The target is a DUF4143 domain-containing protein from Actinomycetes.

Target sequence: MDVILENRQRQVVAIEVKAASTVRSDDFTGLRRVADRLGDDLIAGIVLYTGTSTLPFGDRMRAVPVSALWQL

Starting nanobody, numbered sequentially along its chain: QVQLVESGGGVVQPGRSLRLSCAASGSISFITVMGWYRQAPGKQRELVASIFSPAGITNYADSVKGRFTISRDNSKNTMYLQMNSLKPEDTAVYYCYARKLLIGLETLGDGENYWGQGTQVTVSS

Co-folded model of the target and the binder:
């Protein structure tokens, strides 16, 4: 788990950084454990990767391109 | 609602250094990306440097790599751009920006972007 973001309402975003252009469901195993521990407090689990598309991976889980960080 | 205030601009000779600062205030939770754009007269605004501070991931324009360093001091909610070896082509208005990550269906984009007022940097002999 590389990043935990939390606001004052105890809403949490958990982020893992993967240095690869592909993602698989098992890349989300750690994020799903965080979701199990936090319940509804976890708003999103994100894998940041070097691919080109934002892809869903189940409830509140998605892969997001690192390049999306820099888009306006 | 996020307010960004830039400072540190000025007039310097080529080869000298400046450090720009951008102080963020307001509803700053979930600000994940901060950075600098610049605009010279008659040109489009272009990226200079950005930082995803939680993981320390940075992005630099090719024209500034090795000369400029972006950093963020989360304890002061302040981002810095250290500009070394300044060149006349670095002359521009420099704008701080910040992106607040918006989560859920109500965030149909990847976040809200906020801009500062700009600070002038002039590099001239």
């Amino acid at each position: 788990m590389d990043v935990i973001l939390e606001n004052r309402q105890r809403q949490v975003v958990a982020i893992e950084v993967k240095a690869a252009s592909t993602v698989r469901s098992d890349d989300f195993t750690g994020l799903r454990r965080v979701a199990d521990r936090l319940g509804d407090d976890l708003i999103a689990g994100i894998v940041l990767y070097t691919g080109t598309s934002t892809l869903p991976f189940g409830d509140r889980m998605r892969a997001v391109p690192v390049s999306a960080l820099w888009q306006l | 609602q996020v307010q960004l205030v830039e400072s540190g601009g000025g007039v310097v000779q080529p080869g000298r250094s400046l450090r720009l600062s951008c102080a963020a205030s307001g509803s700053i939770s979930f600000i994940t990306v901060m950075g600098w754009y610049r605009q010279a007269p008659g040109k489009q605004r272009e990226l200079v440097a950005s930082i995803f501070s939680p993981a320390g991931i940075t992005n630099y324009a090719d024209s500034v790599k090795g000369r400029f360093t972006i950093s963020r001091d989360n304890s002061k909610n302040t981002m810095y751009l250290q500009m070394n070896s300044l060149k006349p082509e670095d002359t521009a208005v420099y704008y701080c920006y910040a992106r607040k990550l918006l989560i859920g269906l109500e965030t149909l984009g990847d976040g809200e972007n906020y801009w500062g007022q700009g600070t002038q940097v002039t590099v001239s002999s």

All structures and binding outcomes here are computed predictions; none has been measured in an experiment.

## Mutant 1: Y97N, R99W

Both swaps fall in the binder's CDR3, where Tyr97 rests against the target's terminal Leu72 and Arg99 hydrogen-bonds to the target backbone at Leu69 and Gln71. The pair is predicted to weaken binding sharply, and no reliable pose emerges. Asparagine offers little surface to a leucine and tryptophan cannot reproduce arginine's bonding, so either could be responsible.

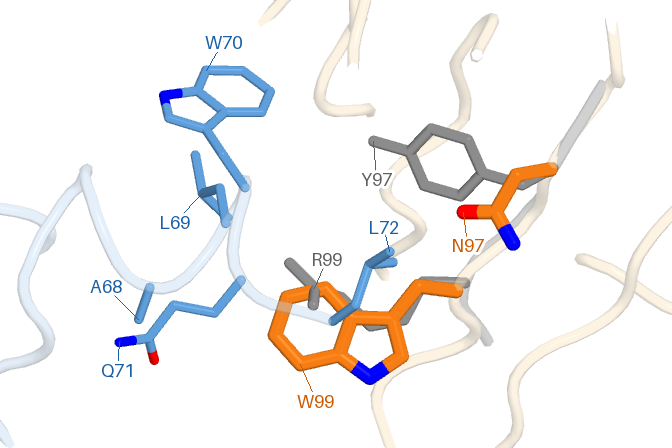
Y97N and R99W laid onto the starting pose near target Leu69, Gln71 and Leu72, with old side chains gray, new ones orange and target residues blue. In every panel, a dashed line is a polar contact in that particular model; the discussion ignores those that don't recur across predictions.

## Mutant 2: R99F, T107S, G109T

Again from the starting design, Arg99 gives up its bonds to the target backbone, while Thr107 and Gly109, also in CDR3, have no steady contacts to lose. Together the swaps are predicted to strengthen binding, and this mutant becomes the current lead.

Phe99 lies against target Leu72, Thr109 meets target Ala68 and Leu72, and Ser107 stays free. The binder's Val33 also reaches that leucine as Tyr37, Tyr97 and Trp115 let go, and its Ile103 picks up target Gln11. Better nonpolar packing around Leu72 may explain the gain, though no swap is tested alone.

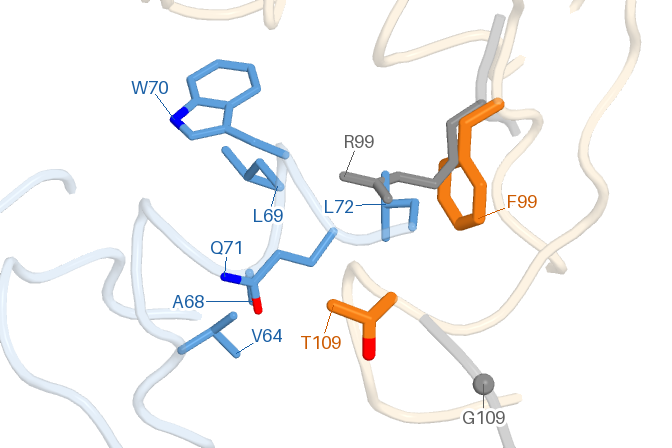
R99F and G109T beside target Ala68, Leu69 and Leu72.

## Mutant 3: F99M, L108A

In the current lead, Phe99 covers target Leu72, and Leu108 of CDR3 nestles among target Ile15, Ile46, Leu48 and Leu69. Predicted binding weakens greatly, leaving the placement uncertain. Alanine would leave that hydrophobic patch largely unfilled, although trading a rigid ring for flexible methionine may also cost something.

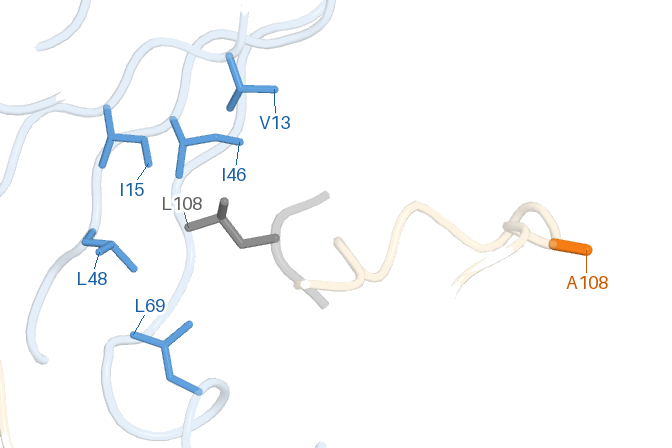
L108A laid onto the lead's pose among target Ile15, Ile46, Leu48 and Leu69.

## Mutant 4: F52L, F99Q, L101Y

Phe52 in CDR2 contacts target Leu48, Leu69 and Trp70; in CDR3, Phe99 meets target Leu72 and Leu101 grazes target Leu5. The model predicts much weaker binding and finds no dependable pose. Removing both rings probably strips too much cover from the target's hydrophobic surface, but the added tyrosine could contribute.

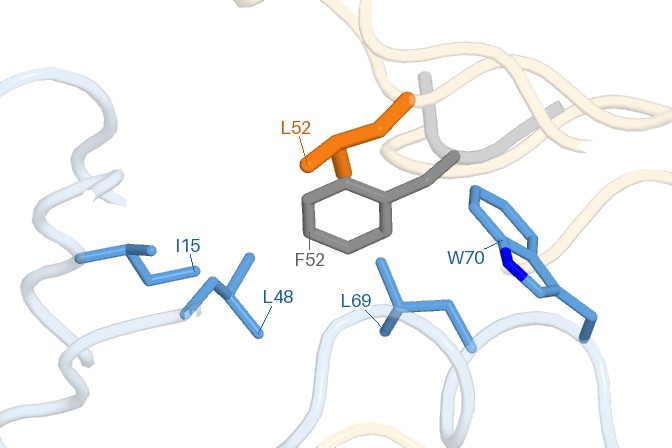
F52L near target Leu48, Leu69 and Trp70.

## Mutant 5: T32I

Thr32 in CDR1 only brushes target Leu5. Replacing it is predicted to weaken binding severely, with no convincing complex. Isoleucine keeps threonine's branched shape while losing the hydroxyl and adding bulk, and so faint a contact does not explain the result.

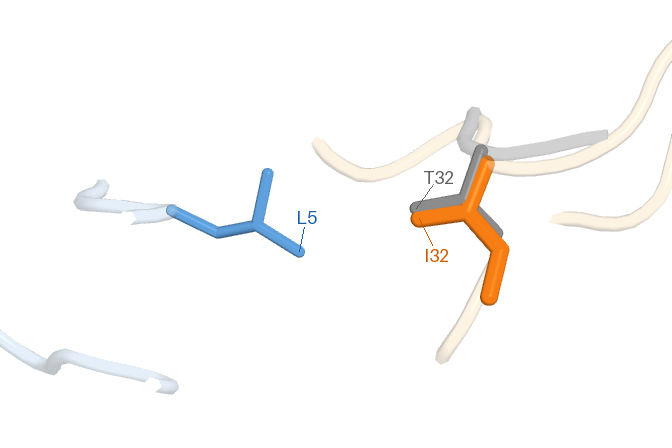
T32I laid onto the lead's pose beside target Leu5.

## Mutant 6: I103V, T109R

Within CDR3, Ile103 leans on target Gln11, and Thr109 on target Ala68 and Leu72. These swaps are predicted to weaken binding.

Val103 keeps the Gln11 contact. Arg109 retains Ala68 and hydrogen-bonds to target Gln71, but leaves Leu72, which also passes from the binder's Val33 and Phe99 back to Tyr37 and Tyr97. The new hydrogen bond apparently does not repay the rearranged packing.

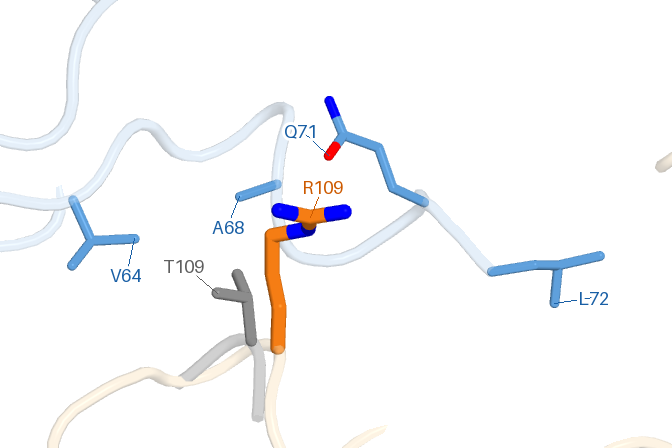
T109R beside target Ala68, Gln71 and Leu72.

## Mutant 7: I103A, L105F

This mutant trims Ile103, which touches target Gln11, and enlarges its CDR3 neighbor Leu105, which just reaches target Ile43. Binding is predicted to strengthen, so both swaps join the current lead.

Phe105 settles across Leu5, Asn7 and Val13 on the target's strands, while Ala103 skims target Gln9. The binder's Phe30 releases target Leu5, and Val33 releases target Leu69. A broad ring lying on the strands is the likeliest benefit, though the smaller residue at 103 may help the loop fit.

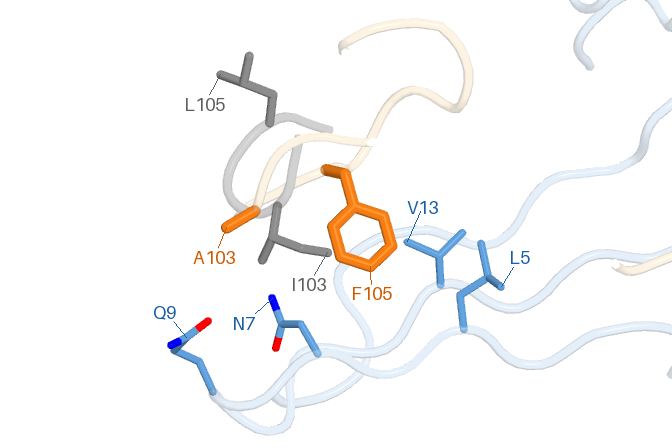
L105F and I103A near target Leu5, Asn7, Gln9 and Val13, with the old binder laid onto the new pose.

## Mutant 8: S50D, N59D, S107L

Ser50 and Asn59 of CDR2 both sit against target Trp70, whereas Ser107 in CDR3 has no regular partner. The combination is predicted to weaken binding drastically, and the binder finds no clear position. Carboxylates are costly to pull out of water, so crowding them against an indole ring is a plausible cause; the leucine's effect is unknown.

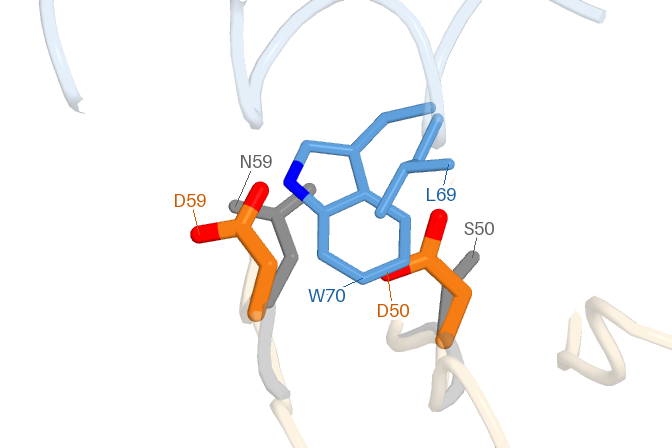
S50D and N59D laid onto the lead's pose near target Leu69 and Trp70.

## Mutant 9: P54A, L108K, N113D

Pro54 in CDR2 contacts target Val3. In CDR3, Leu108 now rests on target Ile15 and Ile46, and Asn113 lightly touches target Leu72. A large weakening of binding is predicted.

The binder docks differently: Ala54 moves to target Leu72, Lys108 grazes target Ile4, and Asp113 meets target Arg8 and hydrogen-bonds to Gln9. A charged lysine suits leucine's hydrophobic site poorly, which may help drive the move.

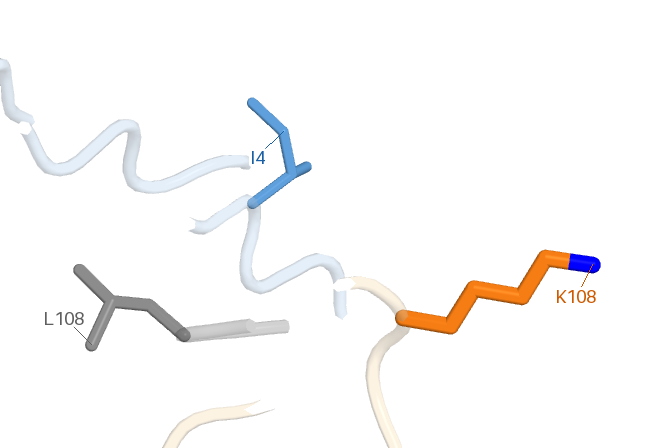
L108K near target Ile4, with the old binder laid onto the new pose.

## Mutant 10: T32I

The swap from mutant 5 returns in a lead that now carries I103A and L105F, and in which Thr32 has no lasting target contact. Here it is predicted to strengthen binding, and it is carried forward.

Ile32 only brushes target Leu5 and Leu72, while the binder's Leu108 loses target Ile15 and Thr109 loses target Leu72. These contacts hardly explain the gain. The reversal suggests that a swap's value depends on its surroundings, here the altered CDR3.

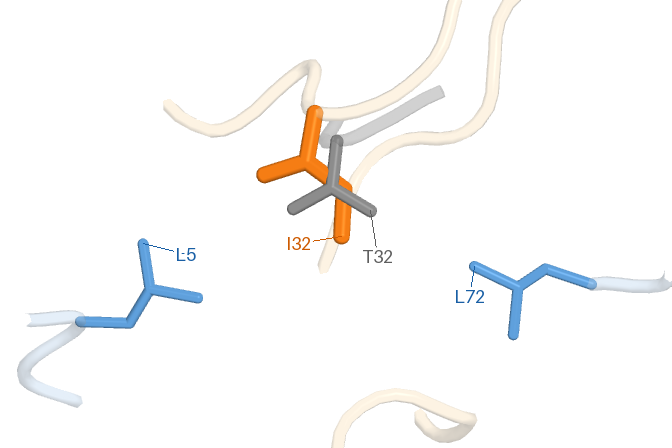
T32I near target Leu5 and Leu72.

## Mutant 11: S50Y

The small Ser50 of CDR2 lies against target Trp70. With tyrosine in its place, binding is predicted to weaken steeply and no pose can be trusted. Aromatic rings often pair well, but this site probably lacks the room, since the binder's Val33, Phe52, Ile57 and Asn59 already surround the tryptophan.

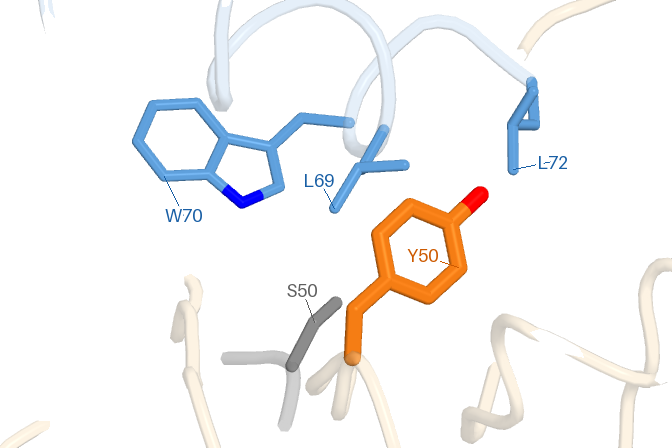
S50Y near target Leu69, Trp70 and Leu72.

## Mutant 12: V33K, G104V, L108W

Val33 in CDR1 touches target Trp70. In CDR3, Gly104 skirts target Asn7, Arg8 and Gln9, and Leu108 now contacts target Val13. The prediction is for far weaker binding, without a settled pose. Each swap has a possible cost: lysine brings charge to a nonpolar contact, valine restricts the backbone freedom of glycine, and tryptophan may overfill leucine's space.

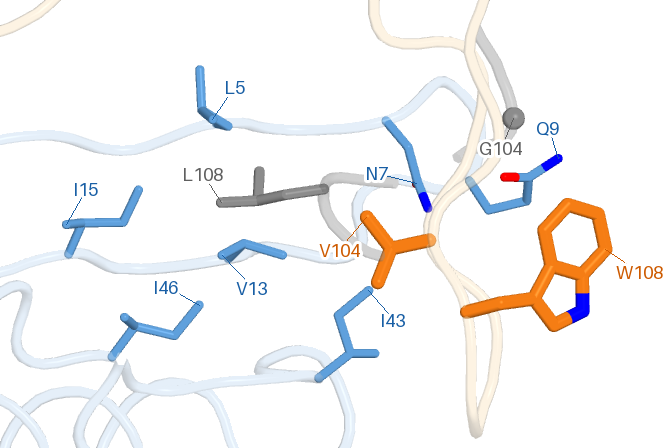
G104V and L108W laid onto the lead's pose near target Asn7, Gln9, Val13 and Ile15.

## Mutant 13: P54V, F105R

Pro54 of CDR2 meets target Val3. In the current lead, Phe105 spans target Leu5, Glu6, Asn7 and Val13, and its backbone hydrogen-bonds to Asn7. Swapping both is predicted to weaken binding markedly, and the docking becomes uncertain. Charged arginine is probably a poor substitute for a ring on leucine and valine, and losing proline may also loosen CDR2.

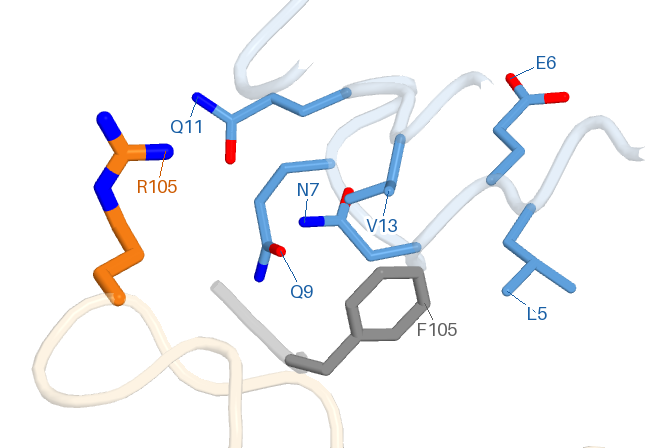
F105R laid onto the lead's pose over target Leu5, Glu6, Asn7 and Val13.

## Mutant 14: I57D, F105M

Ile57 in CDR2 bridges target Val17 and Trp70, while Phe105 holds the target's strands around Asn7. Predicted binding weakens dramatically, with no credible pose. Methionine stays nonpolar but lacks a flat face, and aspartate puts charge between hydrophobic side chains, so the loss cannot be pinned on one swap.

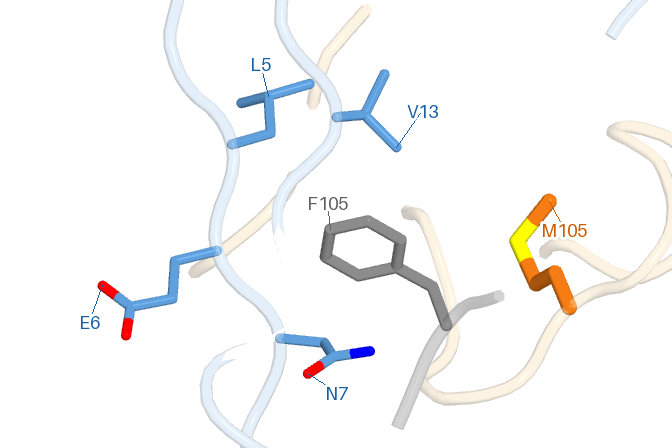
F105M laid onto the lead's pose over target Leu5, Glu6, Asn7 and Val13.

## Mutant 15: I57W, N59E, L108Y

Ile57 and Asn59 both flank target Trp70, with Ile57 also reaching target Val17, and Leu108 rests on target Val13. This mutant is predicted to weaken binding substantially, and its orientation is unresolved. The larger rings may crowd sites that fit branched aliphatic residues, while glutamate again brings negative charge to the tryptophan.

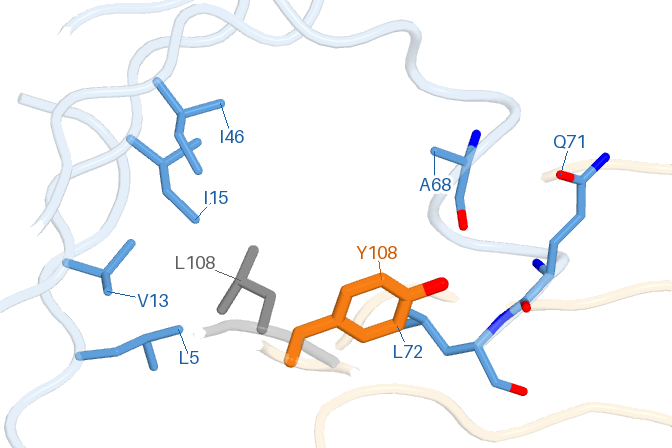
L108Y laid onto the lead's pose near target Leu5, Val13, Ile15 and Ile46.

## Mutant 16: V33I, F99R

Val33, against target Trp70, grows slightly, and Phe99, against target Leu72, reverts to the starting arginine. Much weaker binding is predicted.

The pose shifts, with Ile33 on target Leu69 and Arg99 hydrogen-bonded to the target backbone at Gln71. The binder's Phe30, Tyr37 and Pro54 gain target Asn7, Leu72 and Leu5, respectively. However, Ala103 loses its packing and backbone hydrogen bond with target Arg8, and Phe105 loses its bond to target Asn7. A change beside the target's helix thus seems to pull CDR3 out of register with the strand edge.

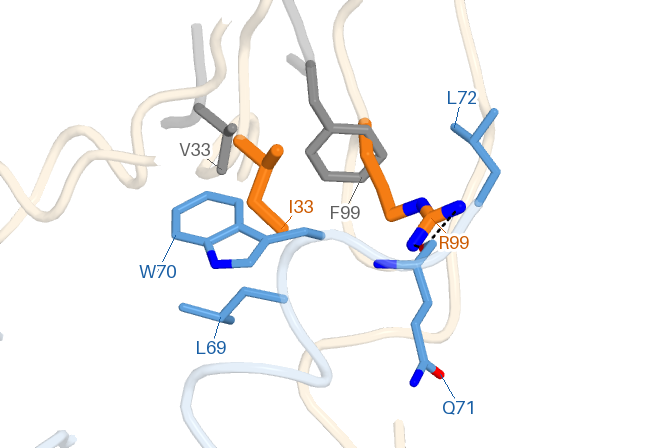
V33I and F99R near target Leu69, Trp70, Gln71 and Leu72.

## Mutant 17: A55F

Ala55 in CDR2 makes only glancing contact with target Val3 and Val17. Enlarging it is predicted to weaken binding.

Phe55 nevertheless spreads over target Val3, Ile15, Glu16 and Val17, and the binder's Phe52, Leu108 and Thr109 regain target Leu48, Ile15 and Leu72, respectively. The contacts do not account for the decline, and they show that a broader interface need not be predicted to bind better.

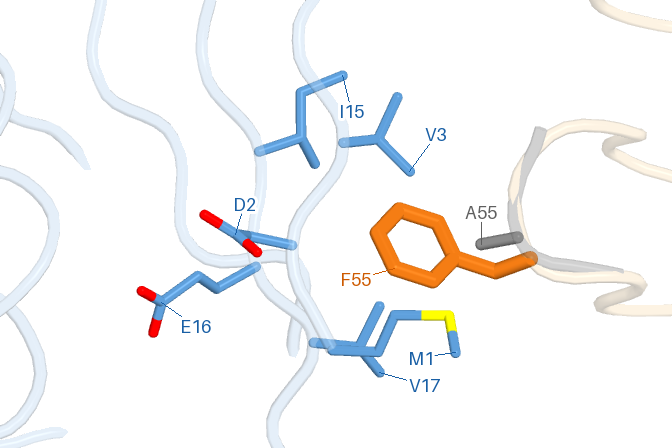
A55F beside target Val3, Ile15, Glu16 and Val17.

## What the target favors

The best design is mutant 10, which carries T32I, R99F, I103A, L105F, T107S and G109T. Its interface is modelled with confidence, and it is predicted to bind far more strongly than the starting nanobody.

Final sequence: QVQLVESGGGVVQPGRSLRLSCAASGSISFIIVMGWYRQAPGKQRELVASIFSPAGITNYADSVKGRFTISRDNSKNTMYLQMNSLKPEDTAVYYCYAFKLLAGFESLTDGENYWGQGTQVTVSS

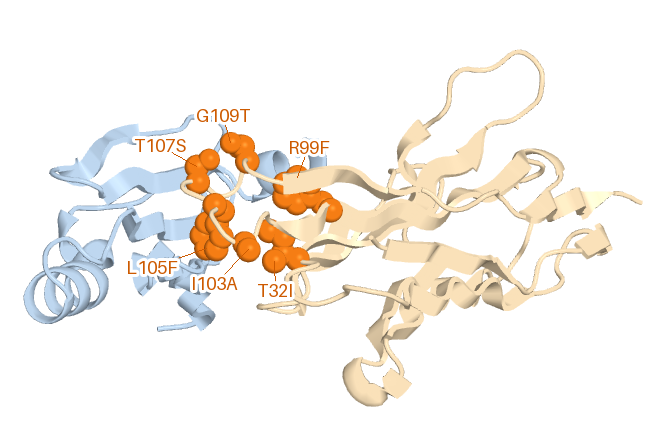
The final complex, with the target pale blue, the binder pale orange and side chains that differ from the start as orange spheres.

The predictions favor a binder that holds two largely hydrophobic regions together. At the target's C-terminal end, Trp70 is enclosed by the binder's Val33, Ser50, Phe52, Ile57 and Asn59, with Phe52 also covering target Leu69 and Phe99 covering target Leu72. This region appears to want phenylalanine at 52 and 99, modest aliphatic side chains at 33 and 57, and small, neutral ones at 50 and 59.

On the target's strands, the predictions favor a flat ring at binder position 105 over Leu5, Asn7 and Val13, with leucine at 108 on Val13 and proline at 54 on Val3. The backbones of Ala103 and Phe105 add hydrogen bonds to target Arg8 and Asn7. Isoleucine at 32 is favored only with the Ala103 and Phe105 version of CDR3.

The predictions argue against large rings at binder positions 50 and 55. Less firmly, because those swaps come in groups, they also disfavor charge around target Trp70, charge or a change of size at binder position 108, and trading the packing on target Leu72 for an arginine's hydrogen bond.